The target is an anti-sigma factor antagonist from Nocardioidaceae, possibly a single domain of the full protein. Its site for this binder is a patch of neighbouring loops, strands and helices, with charged side chains lying beside nonpolar ones.

The target's sequence is: MSLPHISRSEHGDTIVLRPVGEFDLSNLDLLRSTFLEAATPETSRIVIDLSGTTFVDSMAIGTMLGVARRANGWGGWVRLVGPRPNVRRVLHLTGLDKVFAMYDTVDQAVMHVQT

The binder is an antibody Fv, with a heavy chain (HC) and a light chain (LC), each numbered sequentially. It starts as: VH: QVQLQQSDAELVKPGASVKISCKASGYTFTSYKMHWVKQKPEQGLEWIGYIRTDDGRTKYNEKFKGKATLTADKSSSTAYMQLNSLTSEDSAVYFCKMSYKGYWGQGTTLTVSS VL: DIVMTQSQKFMSTSLGNRVSVTCKASQNVEKYVAWFQQKPGQSPKTLIYSASKRVSGVPDRFTGSGSGTDFTLTINNVQSEDLAEYFCQQLYGKSPTFGGGTKLEIK

In silico complex, binder last:
Amino acid sequence: MSLPHISRSEHGDTIVLRPVGEFDLSNLDLLRSTFLEAATPETSRIVIDLSGTTFVDSMAIGTMLGVARRANGWGGWVRLVGPRPNVRRVLHLTGLDKVFAMYDTVDQAVMHVQT
Amino acid sequence: QVQLQQSDAELVKPGASVKISCKASGYTFTSYKMHWVKQKPEQGLEWIGYIRTDDGRTKYNEKFKGKATLTADKSSSTAYMQLNSLTSEDSAVYFCKMSYKGYWGQGTTLTVSS
Amino acid sequence: DIVMTQSQKFMSTSLGNRVSVTCKASQNVEKYVAWFQQKPGQSPKTLIYSASKRVSGVPDRFTGSGSGTDFTLTINNVQSEDLAEYFCQQLYGKSPTFGGGTKLEIK
């Protein structure tokens, strides 16, 4: 098991953020700084790869909405990849499954291709 | 290498319309917004708008709403700007520009004269 | 609209000198400023983005600095090919806007 961490990569002007592990109050500064810094006028297309995320709380949800607000203001978007069943349920209960398009893979999210 | 090749200079009459093209190569066309910029001598640069080349969504400078229409063709990696109801104030050099890390087209000179 | 002001329209310098081109935003634009070089008869070329990041292939004698409202493009060891007009642009607002330009002459 690894400590909670977030990896970042680029696909064109699309930024891919992959939070791994549990995200709550104990790592709030990491989550906010990494996510909010990713959304810029020049890199406003954001993929959040949730495939390694085992838990999110209300702060993680709020951060995802904050990133989306910044990205949309610059003509971008936020797209989600591979939420596990427990995270998918949180997204459903909070209504975020109607706010964010969800994809099985990062490549599908980048190309806007759903199967 | 990244290249944005714009269509040739245009000489048109007032009231006409023109469509300027910008063909992209050397990068994934749908991964970047395409911006359009107007330059008049001694008046500097004005942002016209952008198009998201993956889904066609546009944003315009309010000054150019109704004047400019931006489109893109993914199959040919080409962005287009149509300018309507031309007047002498539309005479300028027009550039396309990709959004990230800033490559510019060579410019298209538009001259509107009677 | 956010106004970008380049207070000096013309600057003159000698080869090898350092020059600084300034740009002031009418409100906070964070670090979202780009700098362009335009030689006569040519399209602009992007030098700097995000206030201080050089585009690949731009010589390291070009540096950008600033955040908020005050931004500077510094050219160290000025070369003859640096004879051009320099523009700033903010990308923070809903409509990106450009400064009026600064023409650099070498004398």

All the structures and binding outcomes here are computed, and none has been measured.

At the outset, the HC faces the target's Gly12, Asp13, Pro41 to Thr43, Arg45 and Gly75, while the LC meets Thr40, Pro41, Arg70 and Trp74. Each trial mutates the incumbent, the best design so far, and is compared with it.

What happens when HC Y32A and HC Y100F are made together? Predicted binding is essentially unchanged, so the incumbent stays. In CDR-H1, Tyr32 lay against the target's Gly12 and Asp13, whereas alanine only grazes Asp13 and Arg45. In CDR-H3, Tyr100 rested on the target's Glu42 and Thr43, but phenylalanine settles on Gly12 and Asp13. One ring may be covering the surface that the other vacates.

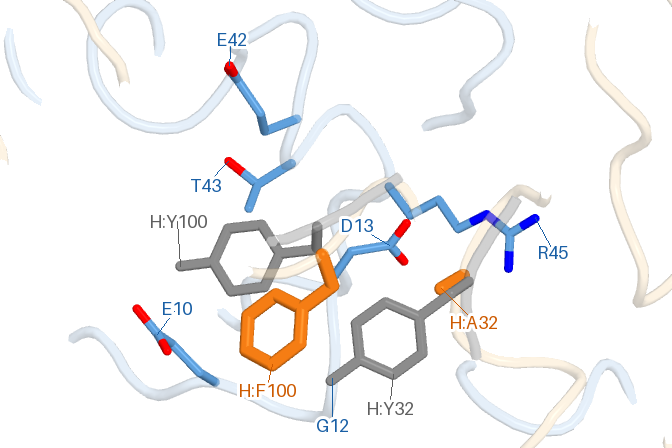
HC Y100F and Y32A near the target's Gly12, Asp13, Glu42 and Thr43, with old side chains gray, new ones orange and target residues blue. The close-ups each come from a single predicted structure, whose polar contacts are dashed; the description keeps to bonds found in a majority of the models.

How does HC S31A fare with HC Y100W? The pair comes out level in the prediction and is set aside. The backbone hydrogen bond from HC Ser31 to the target's Arg45 disappears, and tryptophan keeps contact with Glu42 but not Thr43. These small losses make no evident difference.

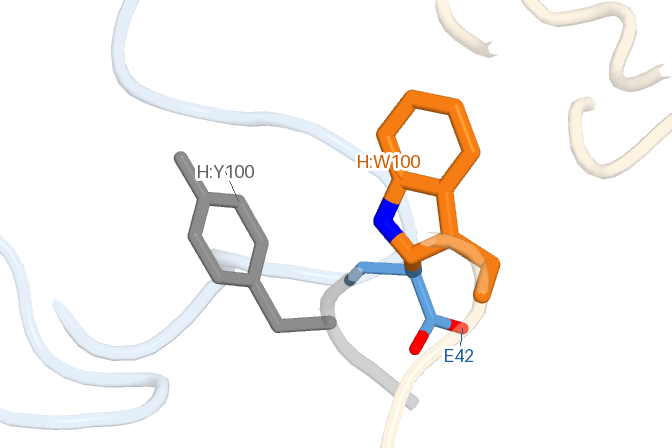
HC Y100W beside the target's Glu42, with the old binder laid onto the new pose.

What do HC D54P and LC Y49S do? Predicted binding is improved, and this becomes the incumbent. In CDR-H2, Asp54 only brushed the target's Arg45, and proline only brushes Val113. The LC framework's Tyr49 skimmed Glu42, while serine has no lasting contact. The gains appear elsewhere: HC Asp55 meets the target's Val113, HC Arg57 hydrogen-bonds to the Gln114 backbone, and HC Lys97 pairs with Glu42. The binder seems to have settled differently, though neither mutation can be credited alone.

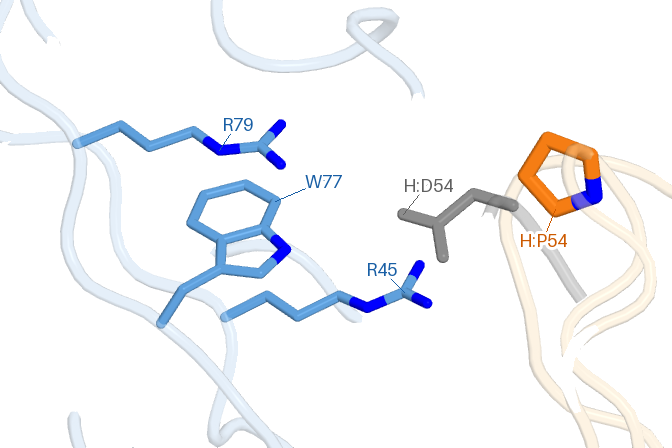
HC D54P with the target's Arg45, Trp77 and Arg79.

What follows from HC R57G, HC Y100H and LC Y92G? Predicted affinity falls, and all are dropped. Glycine at HC 57 gives up the target's Gln114. HC Tyr100 by now hydrogen-bonds to Arg8 and Glu10, and the shorter histidine trades those bonds for one to Asp13. In CDR-L3, Tyr92 lay against the target's Trp74 and bonded to it through its backbone, whereas glycine hardly reaches it. Any of these losses could contribute.

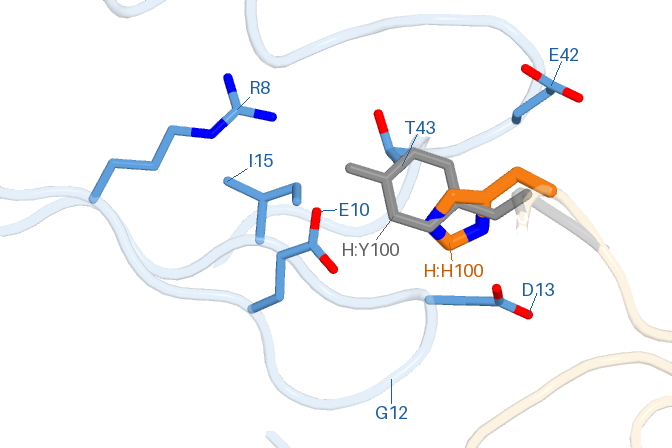
HC Y100H among the target's Arg8, Glu10, Asp13, Glu42 and Thr43.

What about LC L91M alone? Predicted binding is about the same, leaving the incumbent in place. Leucine and methionine both sit against the target's Pro41 and Glu42, so this CDR-L3 position appears to accept either similarly sized nonpolar chain.

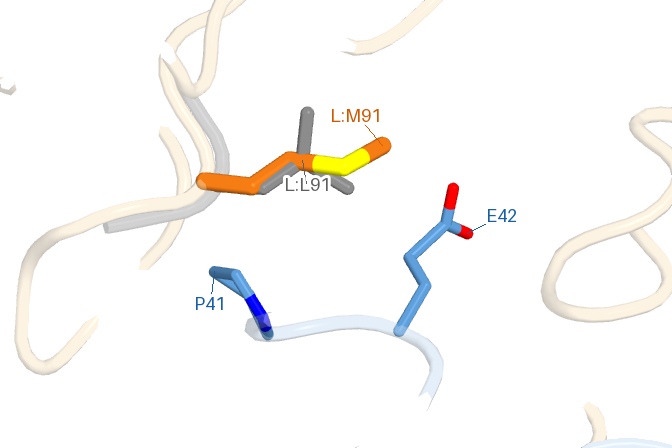
LC L91M next to the target's Pro41 and Glu42.

Where do HC D55N, LC A51S and LC S95N lead? They come out ahead in the prediction and are carried forward. HC Asn55 keeps the aspartate's contact with the target's Val113 and adds a hydrogen bond to the Gln114 backbone. An amide can donate such a bond, which a carboxylate cannot. Neither LC position, in CDR-L2 or CDR-L3, holds a contact before or after. Asn55 is thus a plausible cause, but it is not tested alone.

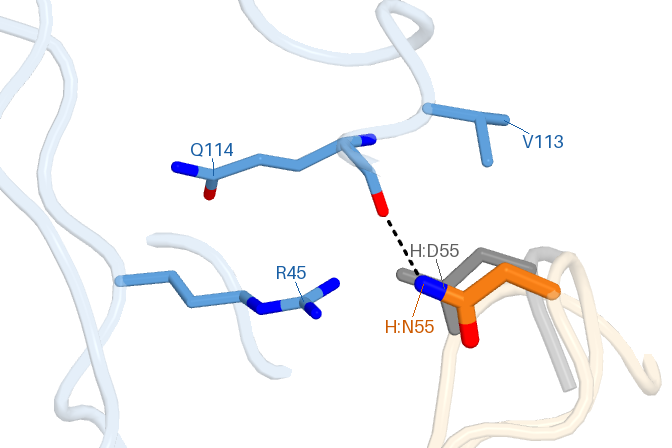
HC D55N near the target's Arg45, Val113 and Gln114.

How does the design respond to HC Y32Q, HC Y100L and LC E30L? Predicted affinity falls sharply, and the incumbent stands. The mutations remove the ring on the target's Gly12 and Asp13, the tyrosine bonded to Glu10, and the CDR-L1 salt bridge to Arg70. The mutant cannot be placed reliably on the target, so its new contacts are unknown.

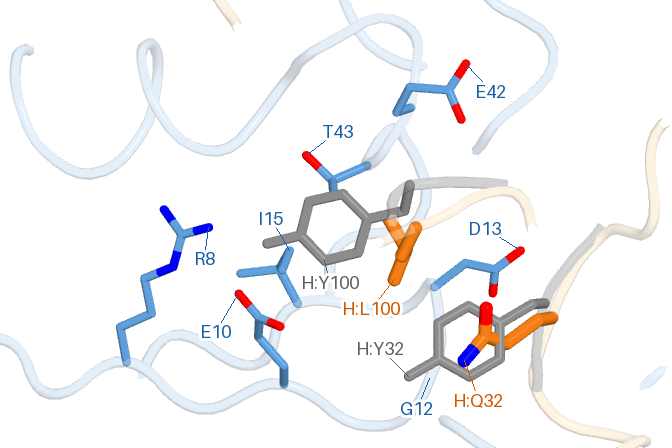
HC Y100L and Y32Q with the target's Glu10, Gly12, Asp13, Glu42 and Thr43.

What is the effect of HC R52Q, HC K101E and LC L91V? The set is predicted to diminish binding greatly and is discarded. HC Arg52 lay against the target's Arg45 despite their like charges, and glutamine scarcely touches it. HC Lys101 formed a salt bridge with Glu10, but glutamate makes no stable contact and would be repelled by that acid. The shorter LC Val91 keeps Pro41 but loses Glu42, and HC Tyr100 slips off Asp13. The charge reversal is a reasonable suspect among several.

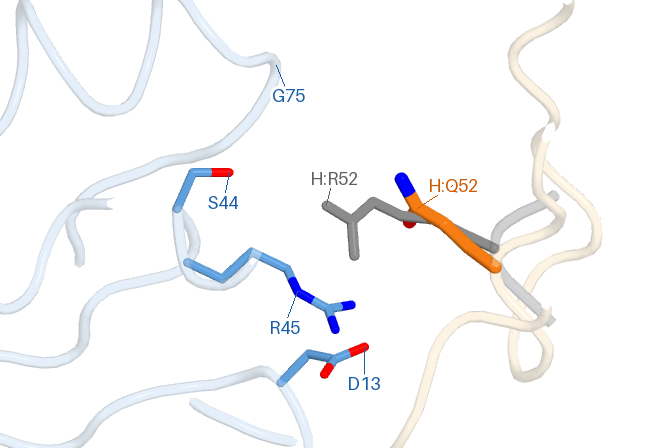
HC R52Q near the target's Asp13, Ser44, Arg45 and Gly75.

And if the mutations are HC Y32F, Y100W and K101I? The design comes out far behind in the prediction and is not kept. Phe32 still covers the target's Gly12 and Asp13, but Trp100 holds only Glu42, and Ile101 cannot form the salt bridge. Both positions therefore let go of Glu10. HC Ser99 also loses its bond to Asp13, LC Leu91 leaves Glu42, and LC Tyr92 no longer lies against Trp74. Tryptophan was tolerated earlier, so the cost may come from losing Lys101, or from Tyr100 having since gained partners.

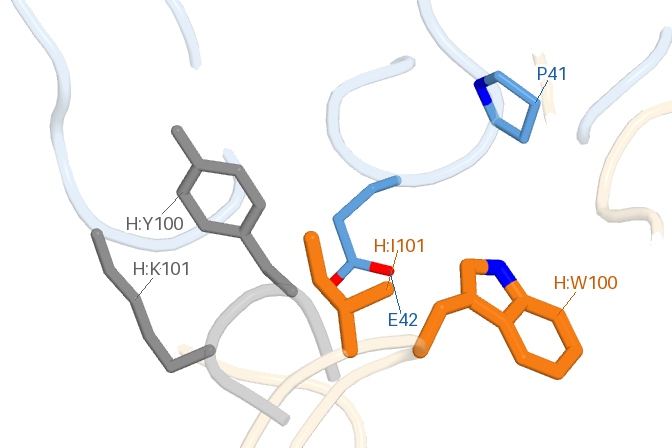
HC Y100W and K101I by the target's Pro41 and Glu42, with the old binder laid onto the new pose.

What comes of HC P54H with HC Y100L? Predicted binding is reduced, so the incumbent remains. Histidine gains a hydrogen bond to the target's Arg45. Leucine keeps Asp13, Thr43 and the backbone bond to Glu42, but has no hydroxyl to offer Glu10, and HC Tyr32 loses touch with Asp13. The new bond apparently does not make up for these losses.

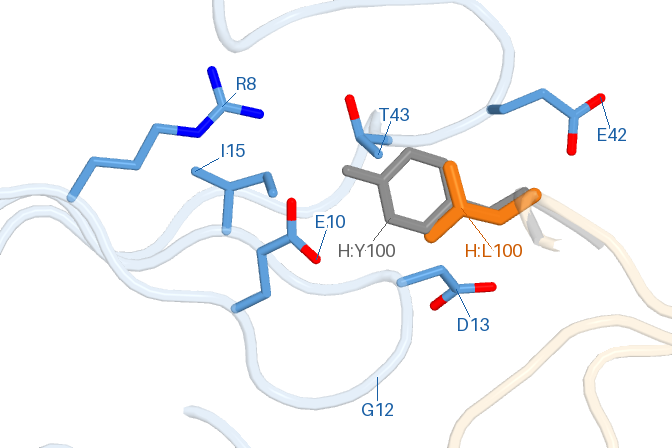
HC Y100L among the target's Glu10, Asp13, Glu42 and Thr43.

How does LC V55A compare? Predicted affinity holds steady, and the mutation is not adopted. Neither side chain at this CDR-L2 position stays in touch with the target, which fits the outcome.

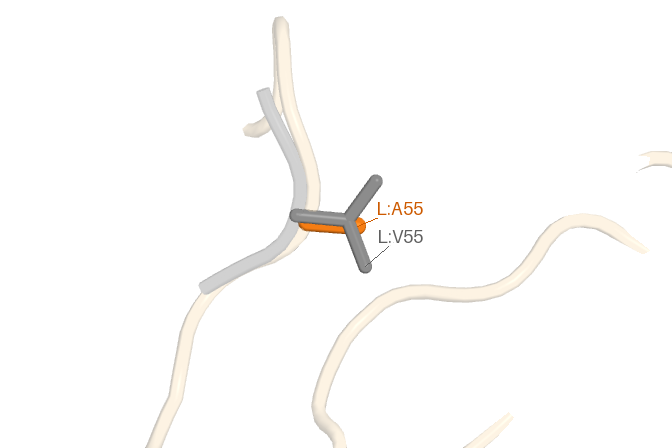
LC V55A, with no target residue close enough to be drawn.

What do we get from HC S31N, K33R and Y100K? Predicted binding is much reduced, and none is retained. Asn31 preserves serine's backbone bond with the target's Asp13 and adds contact with Gly12. Arg33 replaces a backbone bond to Asp13 with a salt bridge and bonds to the Pro41 backbone. Lys100 pairs with Glu10 but covers less than tyrosine did. Meanwhile HC Lys101 loses Glu10, HC Tyr32 loses Asp13, and LC Lys31 loses its salt bridge to Glu37. The new charge pairs may merely displace existing ones while sacrificing the ring's fit.

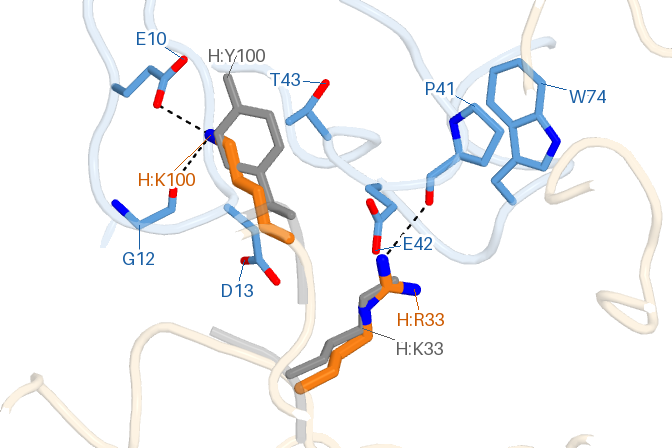
HC Y100K and K33R near the target's Glu10, Asp13, Pro41, Glu42 and Thr43.

What does HC P54D do on its own? This return to the starting residue is predicted to boost binding, and it gives the new incumbent. Where proline grazed the target's Val113, aspartate now forms a salt bridge with Arg45, which it did not do at the start. HC Lys33 also gains a bond to the Pro41 backbone, HC Arg52 bonds to Ser44, and LC Lys53 pairs with Glu37. The acid may ease the repulsion between HC Arg52 and the target's Arg45. The earlier gain with proline may have come from LC Y49S, or depended on surroundings that have since changed.

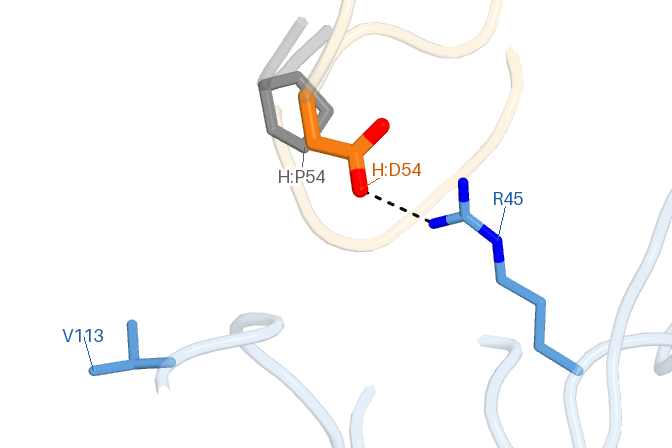
HC P54D with the target's Arg45 and Val113.

What results from HC Y32R with LC Y92L? Predicted affinity drops steeply, and the incumbent is kept. Arginine still lies on the target's Gly12 and Asp13, but leucine makes only glancing contact with Pro41 and Trp74. HC Arg52 also loses Ser44 and Arg45. As with glycine earlier, removing the LC Tyr92 ring accompanies a decline, suggesting that Trp74 prefers an aromatic partner.

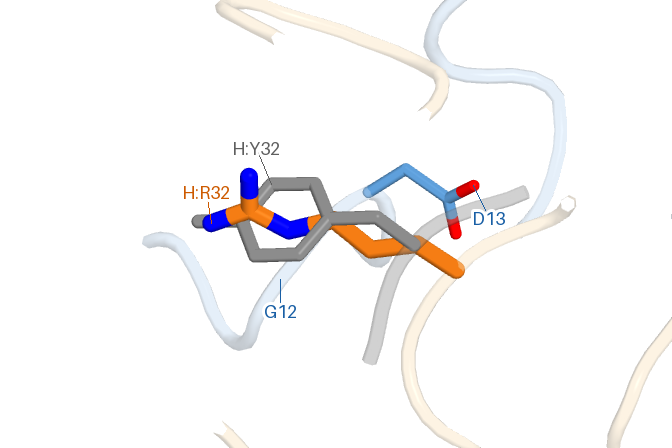
HC Y32R beside the target's Gly12 and Asp13.

How do HC D54L, HC Y100I and LC Y32W turn out? They finish well behind in the prediction, by a large margin, and are dropped. Leu54 swaps the salt bridge to the target's Arg45 for contact with Met111. Ile100 touches Asp13 and Glu42 but loses the bonds to Arg8, Glu10 and Glu42. In CDR-L1, Trp32 covers Thr40, Pro41 and Trp74 as tyrosine did, but without the bond to Arg70. HC Asn55 gains contact with Val113, while HC Lys33 and Arg52 lose their bonds to Pro41, Ser44 and Gly75. Extra nonpolar contact seems a poor exchange for this polar network.

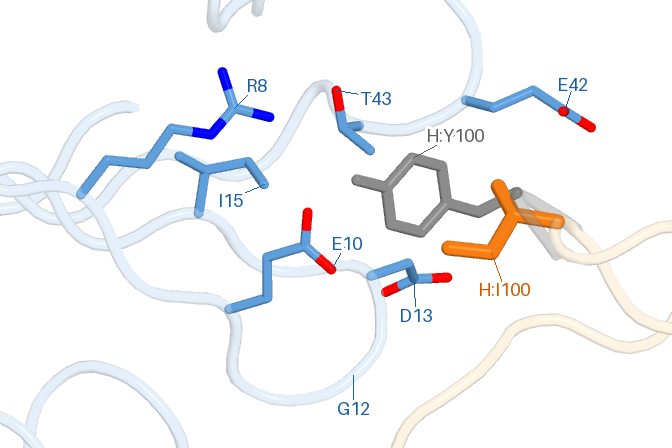
HC Y100I among the target's Arg8, Glu10, Asp13, Glu42 and Thr43.

The best design overall is the one produced by HC P54D. It differs from the start by HC D55N and LC Y49S, A51S and S95N. Its interface is modelled with confidence and its predicted binding is far better than the start's, although none of those four residues makes a steady contact, so the contacts do not directly explain their contribution.

Its sequence is: VH: QVQLQQSDAELVKPGASVKISCKASGYTFTSYKMHWVKQKPEQGLEWIGYIRTDNGRTKYNEKFKGKATLTADKSSSTAYMQLNSLTSEDSAVYFCKMSYKGYWGQGTTLTVSS VL: DIVMTQSQKFMSTSLGNRVSVTCKASQNVEKYVAWFQQKPGQSPKTLISSSSKRVSGVPDRFTGSGSGTDFTLTINNVQSEDLAEYFCQQLYGKNPTFGGGTKLEIK

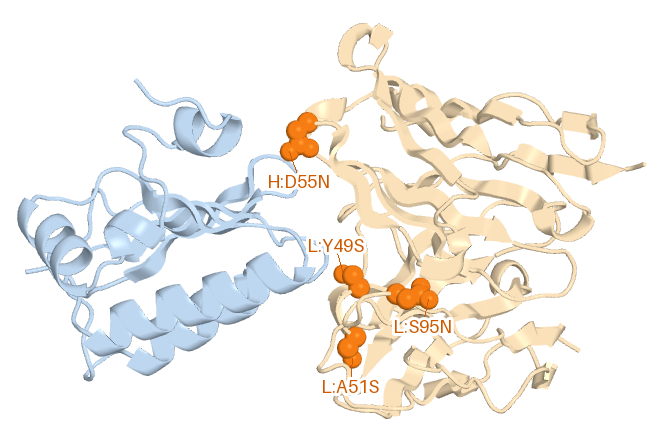
The final complex, with the target pale blue, the binder pale orange and side chains that differ from the start as orange spheres.

So what does this target want from a binder? Around its Arg8, Glu10, Asp13 and Glu42, the predictions favor tyrosine at HC 100, for both ring and hydroxyl, beside a positive charge at HC 101, with HC residues 31 to 33 and Ser99 holding Asp13. Opposite the target's Arg45 they favor an acid at HC 54, next to HC Arg52. On the LC, they favor tyrosines at 32 and 92 against the target's Trp74, leucine or methionine at 91 over Pro41, and Glu30 and Lys53 to pair with Arg70 and Glu37.

The predictions disfavor removing the charge facing Glu10, stripping the ring from LC 92, or replacing HC Tyr100 once its hydrogen bonds are in place. Those warnings come from combined mutations, so they are less certain than the preference for aspartate over proline at HC 54, which is tested alone.